# Designing a minibinder against an elongation factor Tu-type domain

How can a small helical protein cover exposed hydrophobic side chains while satisfying the charges scattered among them? That is the problem posed by this site on an elongation factor Tu-type domain-containing protein from Thermococcus.

Target sequence: MGLFDVFKKREKEVQIFSRKSVGKFKVEKTFKIFGKEVLVGEVIEGVIYPGYKIKGERAALIREIQRDRQEVDFALEYDKVALVLDGKLNPKVGEILEVYQS

Starting binder: MFEILEQIDKAIQNNDEETLKIKLKELMDTIADDPGALHAFFKIIKEEDSGELEPAREQVRKIVEAGIQNDLEKALPAAKELIEIIKKIAAQ

Folding the sequences together gives this model.
């Protein structure tokens, strides 16, 4: 019985309930800058990249991700970031939005 | 991810550079493309030892950075550190 076997078994059990989106984002605040909607919140699942789409009742393209007021190439699970959108989503504060690769 | 990390650990122990490169690429791809696997990995670490979650996240961030740069050599030290975190938790 290998050292990793317990974790491998648990990992398979957790993955049985896996989601179909590539990430999830919890909205904490929204605002608008230069006509673009900005979502401030936390990545609660996955890795999010610019060019991905975030969806509520509508979908919007993630044009830019900012962490600590700097543009970044990705957002990792548990990061608190701002998502600058191309499109209008109008989410509610506290809403969990799914993210898709395309 | 635990399976891939175990395979990386074995490849290091066996000095199997070809397998190591293949599995490092698989690790980077899994982190980028399989959020269920990443979520399960972080969930299990958090449940077993919440103090290790942030150290693990730091190494995963380095692996994501390595993947963007397509740099397997940059990914290797971070993967080794994740393996050590897992061994530390397993030894409790």
């Amino acid at each position: 019985m290998g050292l990793f076997d317990v974790f491998k078994k648990r990992e398979k059990e957790v993955q049985i309930f896996s989601r179909k989106s590539v990430g999830k984002f919890k909205v904490e605040k929204t605002f608008k800058i230069f006509g673009k909607e900005v979502l401030v919140g936390e990545v609660i699942e996955g890795v999010i990249y610019p060019g991905y789409k975030i969806k509520g009742e509508r979908a919007a393209l993630i044009r830019e991700i900012q962490r600590d007021r700097q543009e970044v190439d990705f957002a990792l699970e548990y990061d608190k970031v701002a998502l600058v959108l191309d499109g209008k989503l109008n989410p509610k504060v506290g809403e969990i939005l799914e993210v898709y690769q395309s | 991810m635990f399976e891939i990390l175990e395979q990386i650990d074995k490849a290091i122990q066996n000095n199997d550079e070809e397998t190591l490169k293949i599995k490092l690429k698989e690790l980077m791809d899994t982190i980028a493309d399989d959020p269920g696997a990443l979520h399960a990995f972080f969930k299990i670490i958090k449940e077993e030892d919440s103090g290790e979650l942030e150290p693990a996240r730091e190494q995963v961030r380095k692996i994501v950075e390595a993947g963007i740069q397509n740099d397997l050599e940059k990914a290797l030290p971070a993967a080794k550190e994740l393996i050590e975190i897992i061994k530390k938790i397993a030894a409790q």

Binder helices 1 and 5 meet the target's N-terminal segment, helix 4 lies against the target's stretch from F74 to D79, and helix 3 spans both regions. All structures and binding outcomes here are computed predictions, not measurements. Each round makes a pair of mutations in the best design so far and is compared with that design.

## The central helix and its flanks

What happens with I to M at position 31, in helix 2, and H to A at position 39, in helix 3? The pair ranks lower. Either residue at 31 only grazes target V47. H39 rests against target E45 and hydrogen-bonds to E77, and alanine's loss of both contacts is the likelier cause.

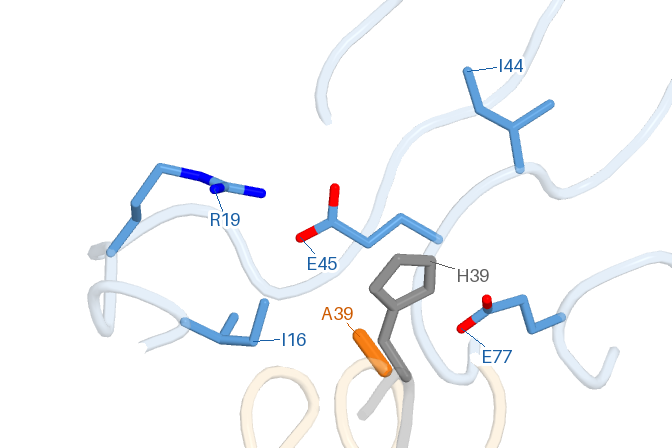
H to A at position 39 near target E45 and E77, with the old side chain gray, the new one orange and target residues blue. These views use one predicted model apiece and draw its polar contacts as dashes; the description keeps to bonds found in a majority of the models.

How does the binder fare with E to I at position 6, in helix 1, and R to W at position 61, in helix 4? The calculation disfavors it. E6 forms a salt bridge with target K8, and R61 with target D79. Neither uncharged replacement can do so, and the variant has no reliable pose.

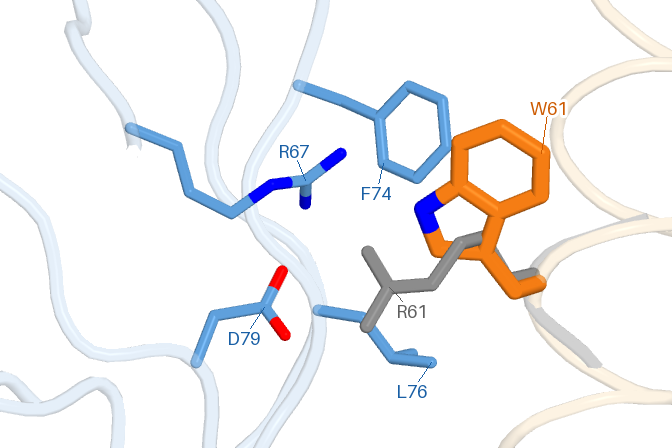
R to W at position 61, beside target R67, F74, L76 and D79.

What about A to L at position 37, in helix 3, with R to G at position 57, in helix 4? This is predicted to be deleterious. A37 hardly reaches the target, whereas R57 lies against target Y78, hydrogen-bonds to the E77 backbone and pairs with D79. Glycine offers no side chain for these jobs, though the new pose is uncertain.

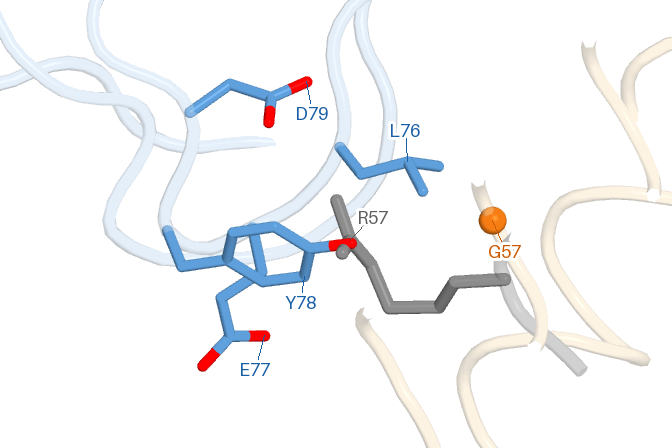
R to G at position 57, beside target E77, Y78 and D79.

## The aromatic patches and nearby charges

What follows from F to D at position 2, in helix 1, and E to D at position 47, in helix 3? The design ranks far lower. F2 nestles among target F4, F7, K8 and E11, while E47 pairs with target R10. With no dependable new pose, one can only infer a cost from putting charge among aromatic rings or shortening the acid's reach.

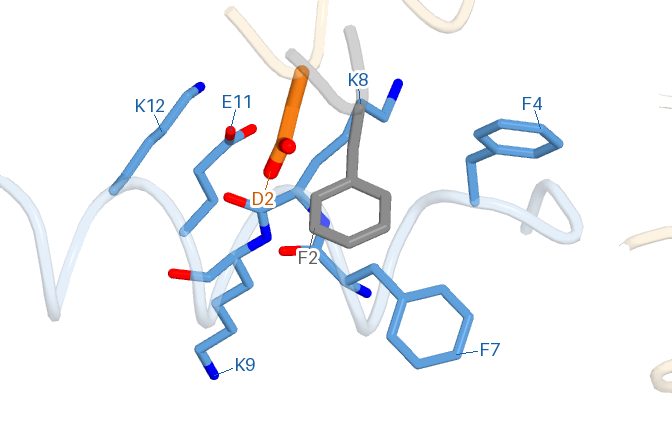
F to D at position 2, overlaid on the earlier pose near target F4, F7, K8 and E11.

How do E to D at position 48, in helix 3, and R to T at position 61 perform? They are disfavored. D48 keeps the salt bridge to target R10 but loses contact with F7. T61 still meets target F74 but gives up L76 and D79. Both shorter side chains cover less of the target.

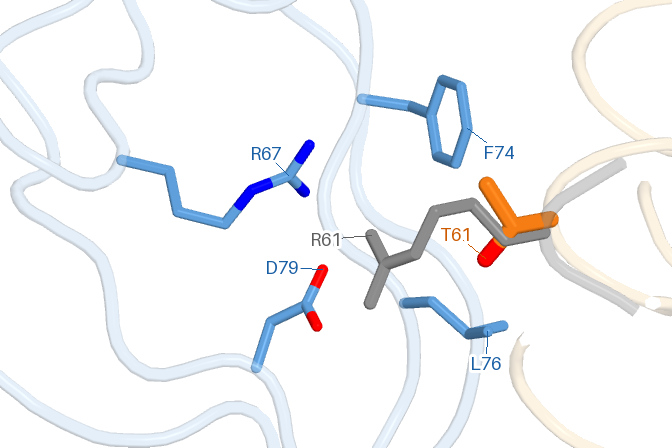
R to T at position 61, near target F74, L76 and D79.

What comes of R to W at position 57 and A to V at position 90, in helix 5? The prediction is strongly deleterious. Tryptophan cannot replace the salt bridge to target D79, and valine may crowd target L3 and F7, where alanine fits. The model cannot place this variant confidently.

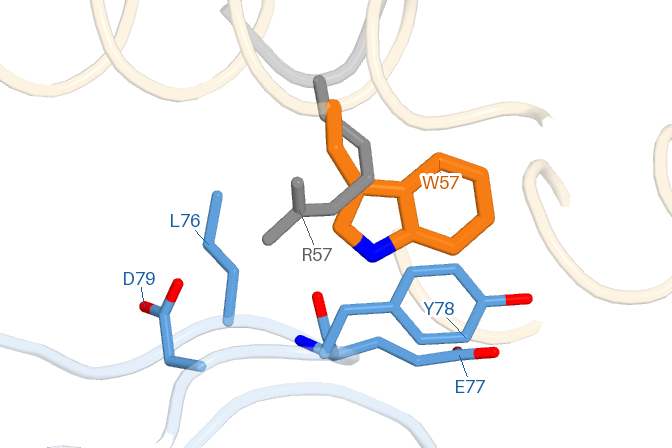
R to W at position 57, near target Y78 and D79.

Where do F to Q at position 2 and I to K at position 68, in helix 4, leave the design? It ranks much lower. I68 normally leans on target Y49 and F74, so both mutations put polar groups where hydrophobic ones met aromatic rings. The resulting arrangement is unresolved.

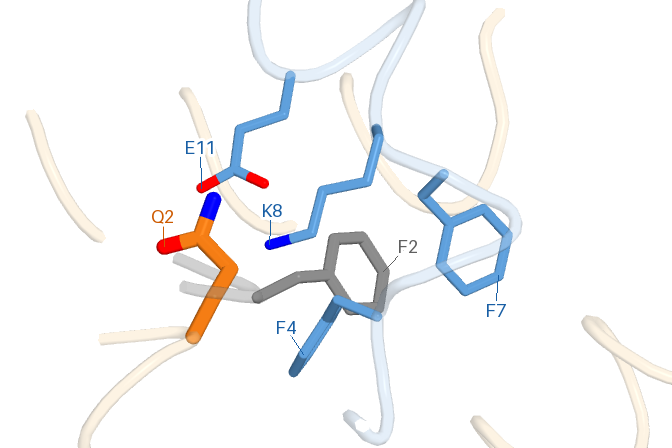
F to Q at position 2, near target F4, F7, K8 and E11.

And F to H at position 2 with L to A at position 38, in helix 3? The calculation strongly disfavors them. Histidine keeps a ring but is more polar, and alanine lacks the bulk that leucine sets against target G46. Lost hydrophobic packing is plausible, but no trustworthy pose confirms it.

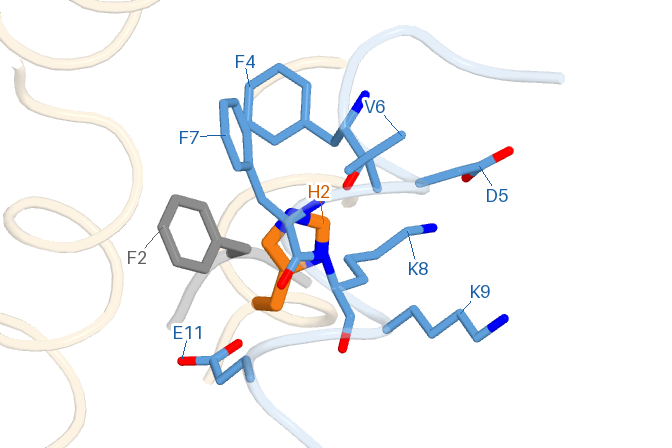
F to H at position 2, overlaid on the earlier pose near target F4, F7 and E11.

What do L to K at position 38 and F to G at position 41 do in helix 3? They lower the ranking. Lysine brings charge to the spot facing target G46. F41 only brushes target E11, so glycine may instead harm the binder's own fold. The binding mode is uncertain.

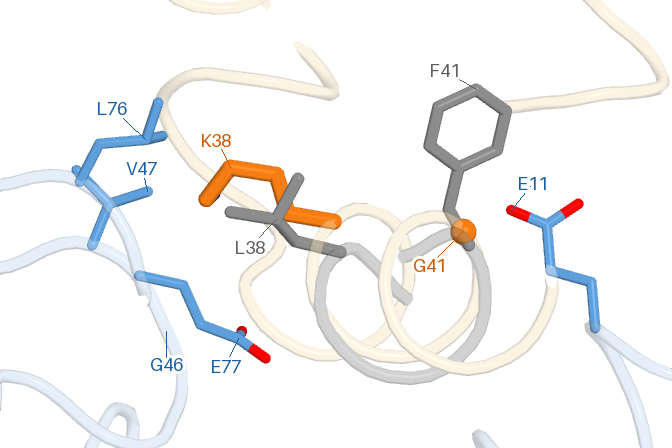
L to K at position 38 and F to G at position 41, with target E11, G46 and V47.

How about L to M at position 5, in helix 1, with R to G at position 57? This pair is heavily disfavored. L5 has only a glancing contact with target F4, while glycine again removes the arginine that engages target E77, Y78 and D79. No reliable pose explains why this drop exceeds that of the earlier pairing.

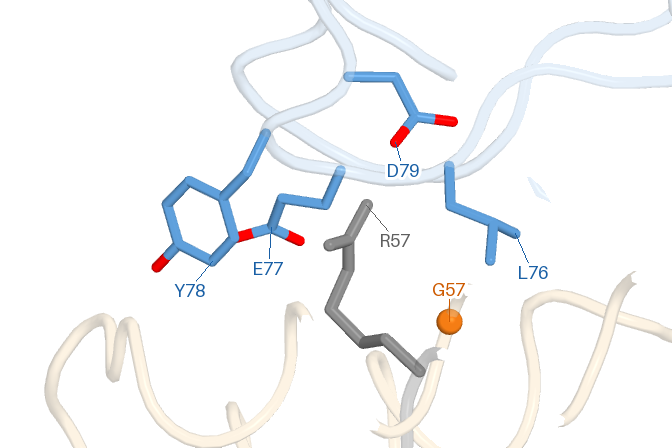
R to G at position 57, with target L76 through D79.

## The ends of the helices

What is the effect of D to N at position 33, in helix 2, and I to L at position 86, in helix 5? The pair is predicted to be beneficial, and both are carried forward. D33 has no steady partner, while N33 just reaches target Q101. L86 meets target F4 and F7, as isoleucine does. Leucine generally suits helices better, but the contacts do not explain the gain, and F2 and E48 even lose some.

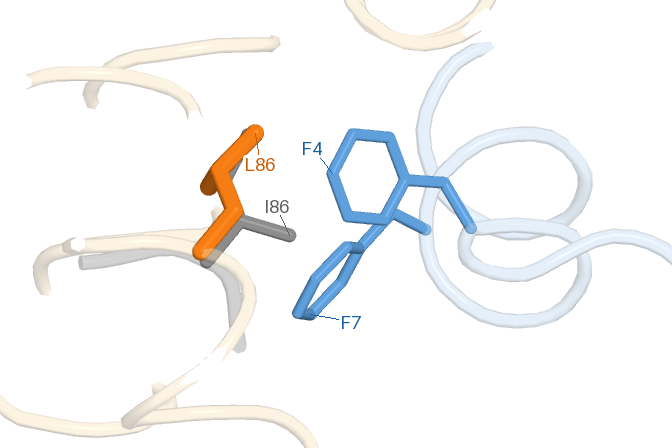
I to L at position 86, against target F4 and F7.

What results from P to G at position 35, in helix 3, and Q to E at position 59, in helix 4? The variant ranks higher and becomes the best design so far. P35 simply rests on target V22, whereas G35 makes backbone-to-backbone hydrogen bonds with target S21 and V22. Glycine's small size and amide hydrogen, which proline lacks, may permit this approach. Position 59 has no steady contact either way, though its contribution cannot be separated.

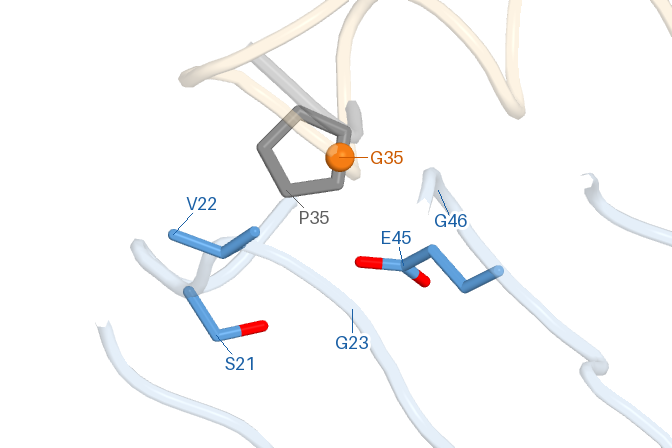
P to G at position 35, beside target S21 and V22.

## Along the target's N-terminal segment

How does the model treat F to I at position 2 and F to Y at position 42, in helix 3? It disfavors them. I2 keeps phenylalanine's partners and adds target F4. Y42 trades target L76 for Y78, and binder K87 loses target L3. These shifts do not identify a clear cause.

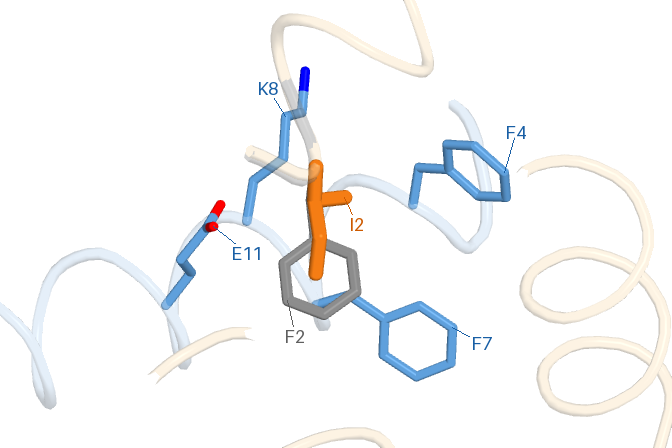
F to I at position 2, among target F4, F7, K8 and E11.

What if a round brings E to F at position 6 and F to R at position 41? The ranking falls sharply. F6 touches target F4 and K8 but forfeits the K8 salt bridge, and binder F2 and E3 also lose that lysine. R41 gains a salt bridge to target E11, apparently too little to offset those losses or a possible disturbance of the binder's core.

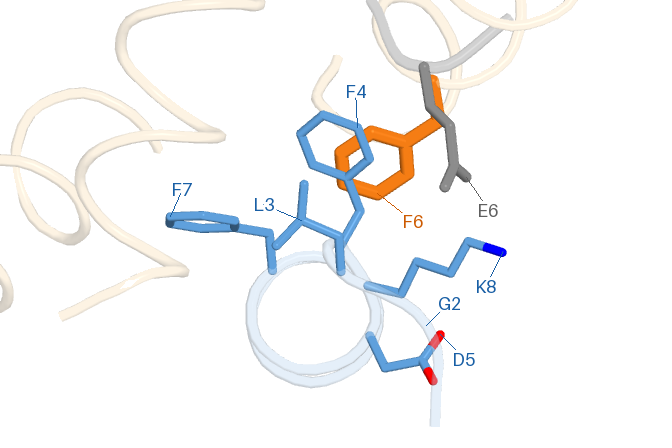
E to F at position 6, near target F4, D5 and K8.

## The polar contacts of helices 3 and 4

Do A to S at position 37 and R to K at position 57 change the prediction? Yes, the pair is computed to be deleterious. S37 turns a faint contact with target Q15 into a hydrogen bond, and K57 retains arginine's interactions, including the bridge to target D79. The contacts leave this result unexplained.

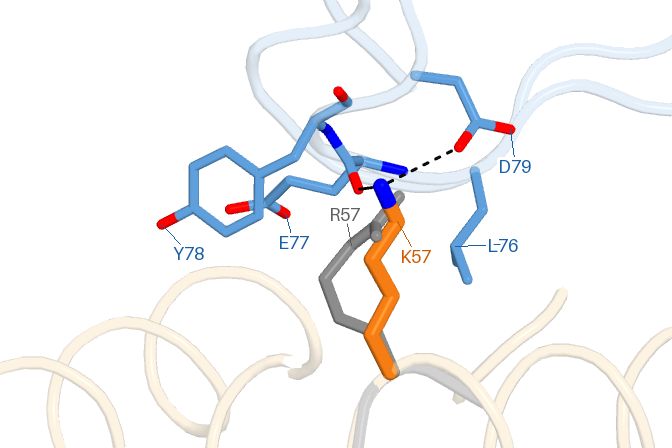
R to K at position 57, beside target L76 through D79.

Where does helix 3 stand with H to K at position 39 and I to A at position 44? The design ranks lower. K39 still lies against target E45 and E77 but, despite its complementary charge, lacks histidine's hydrogen bond. Binder A44 also gives up isoleucine's packing against target R10 and E11. Either loss could matter.

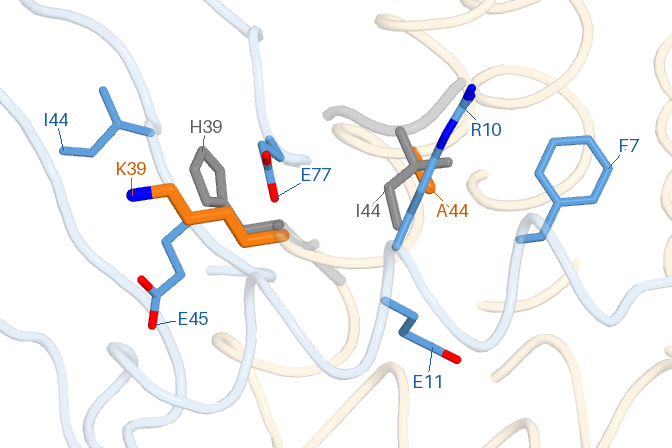
H to K at position 39 and I to A at position 44, with target R10, E11, E45 and E77.

What about H to N at position 39 with I to W at position 89, in helix 5? The calculation strongly disfavors this combination. N39 hydrogen-bonds to target E45 instead of E77, and W89 only skims target F7, where isoleucine sits snugly. New hydrogen bonds reach target Y49 and Q101 while binder G35 loses target S21, suggesting a shift into a poorer fit.

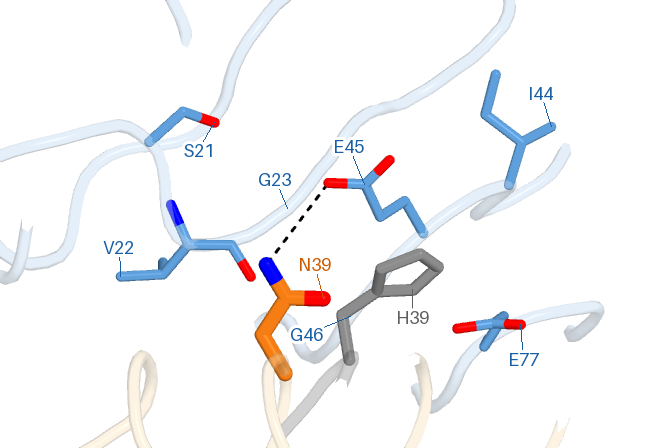
H to N at position 39, near target V22, E45, G46 and E77.

How do E to F at position 6 and G to K at position 35 fare? They are predicted to be deleterious. F6 again sacrifices the salt bridge to target K8. K35 spreads over target S21 through K24 and E45 and hydrogen-bonds to S18 and S21, but glycine's backbone pairing disappears. Broader contact may not compensate for those specific interactions.

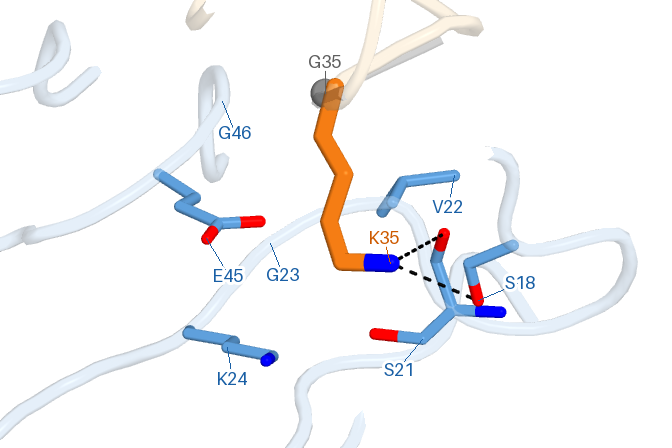
G to K at position 35, near target S18, S21, V22 and E45.

## The whole interface

The best design overall carries D to N at position 33, P to G at position 35, Q to E at position 59 and I to L at position 86. It ranks far above the start, with a confidently predicted interface.

Final binder: MFEILEQIDKAIQNNDEETLKIKLKELMDTIANDGGALHAFFKIIKEEDSGELEPAREEVRKIVEAGIQNDLEKALPAAKELIEILKKIAAQ

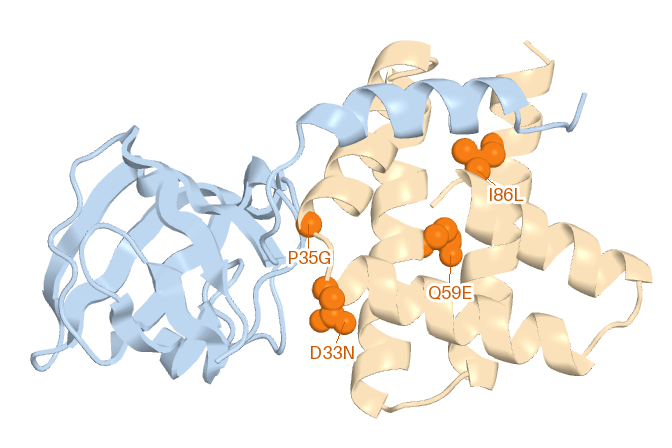
The final complex, with the target pale blue, the binder pale orange and side chains that differ from the start as orange spheres.

Because mutations come in pairs, lessons about single positions remain inferences. The predictions favor hydrophobic cover for both aromatic patches: binder F2, L86, I89 and A90 around target F4 and F7, and binder V64 and I68 against target Y49 and F74. Around them, they favor long, complementary charged side chains: binder E6 for target K8, E47 and E48 for target R10, and R57 and R61 for target D79.

In binder helix 3, they favor G35 for backbone pairing, H39 for its hydrogen bond to target E77, and nonpolar bulk at 38, 41, 42 and 44. They argue against polar residues at position 2, shortened or missing salt-bridge partners, and extra bulk at 35, 89 or 90.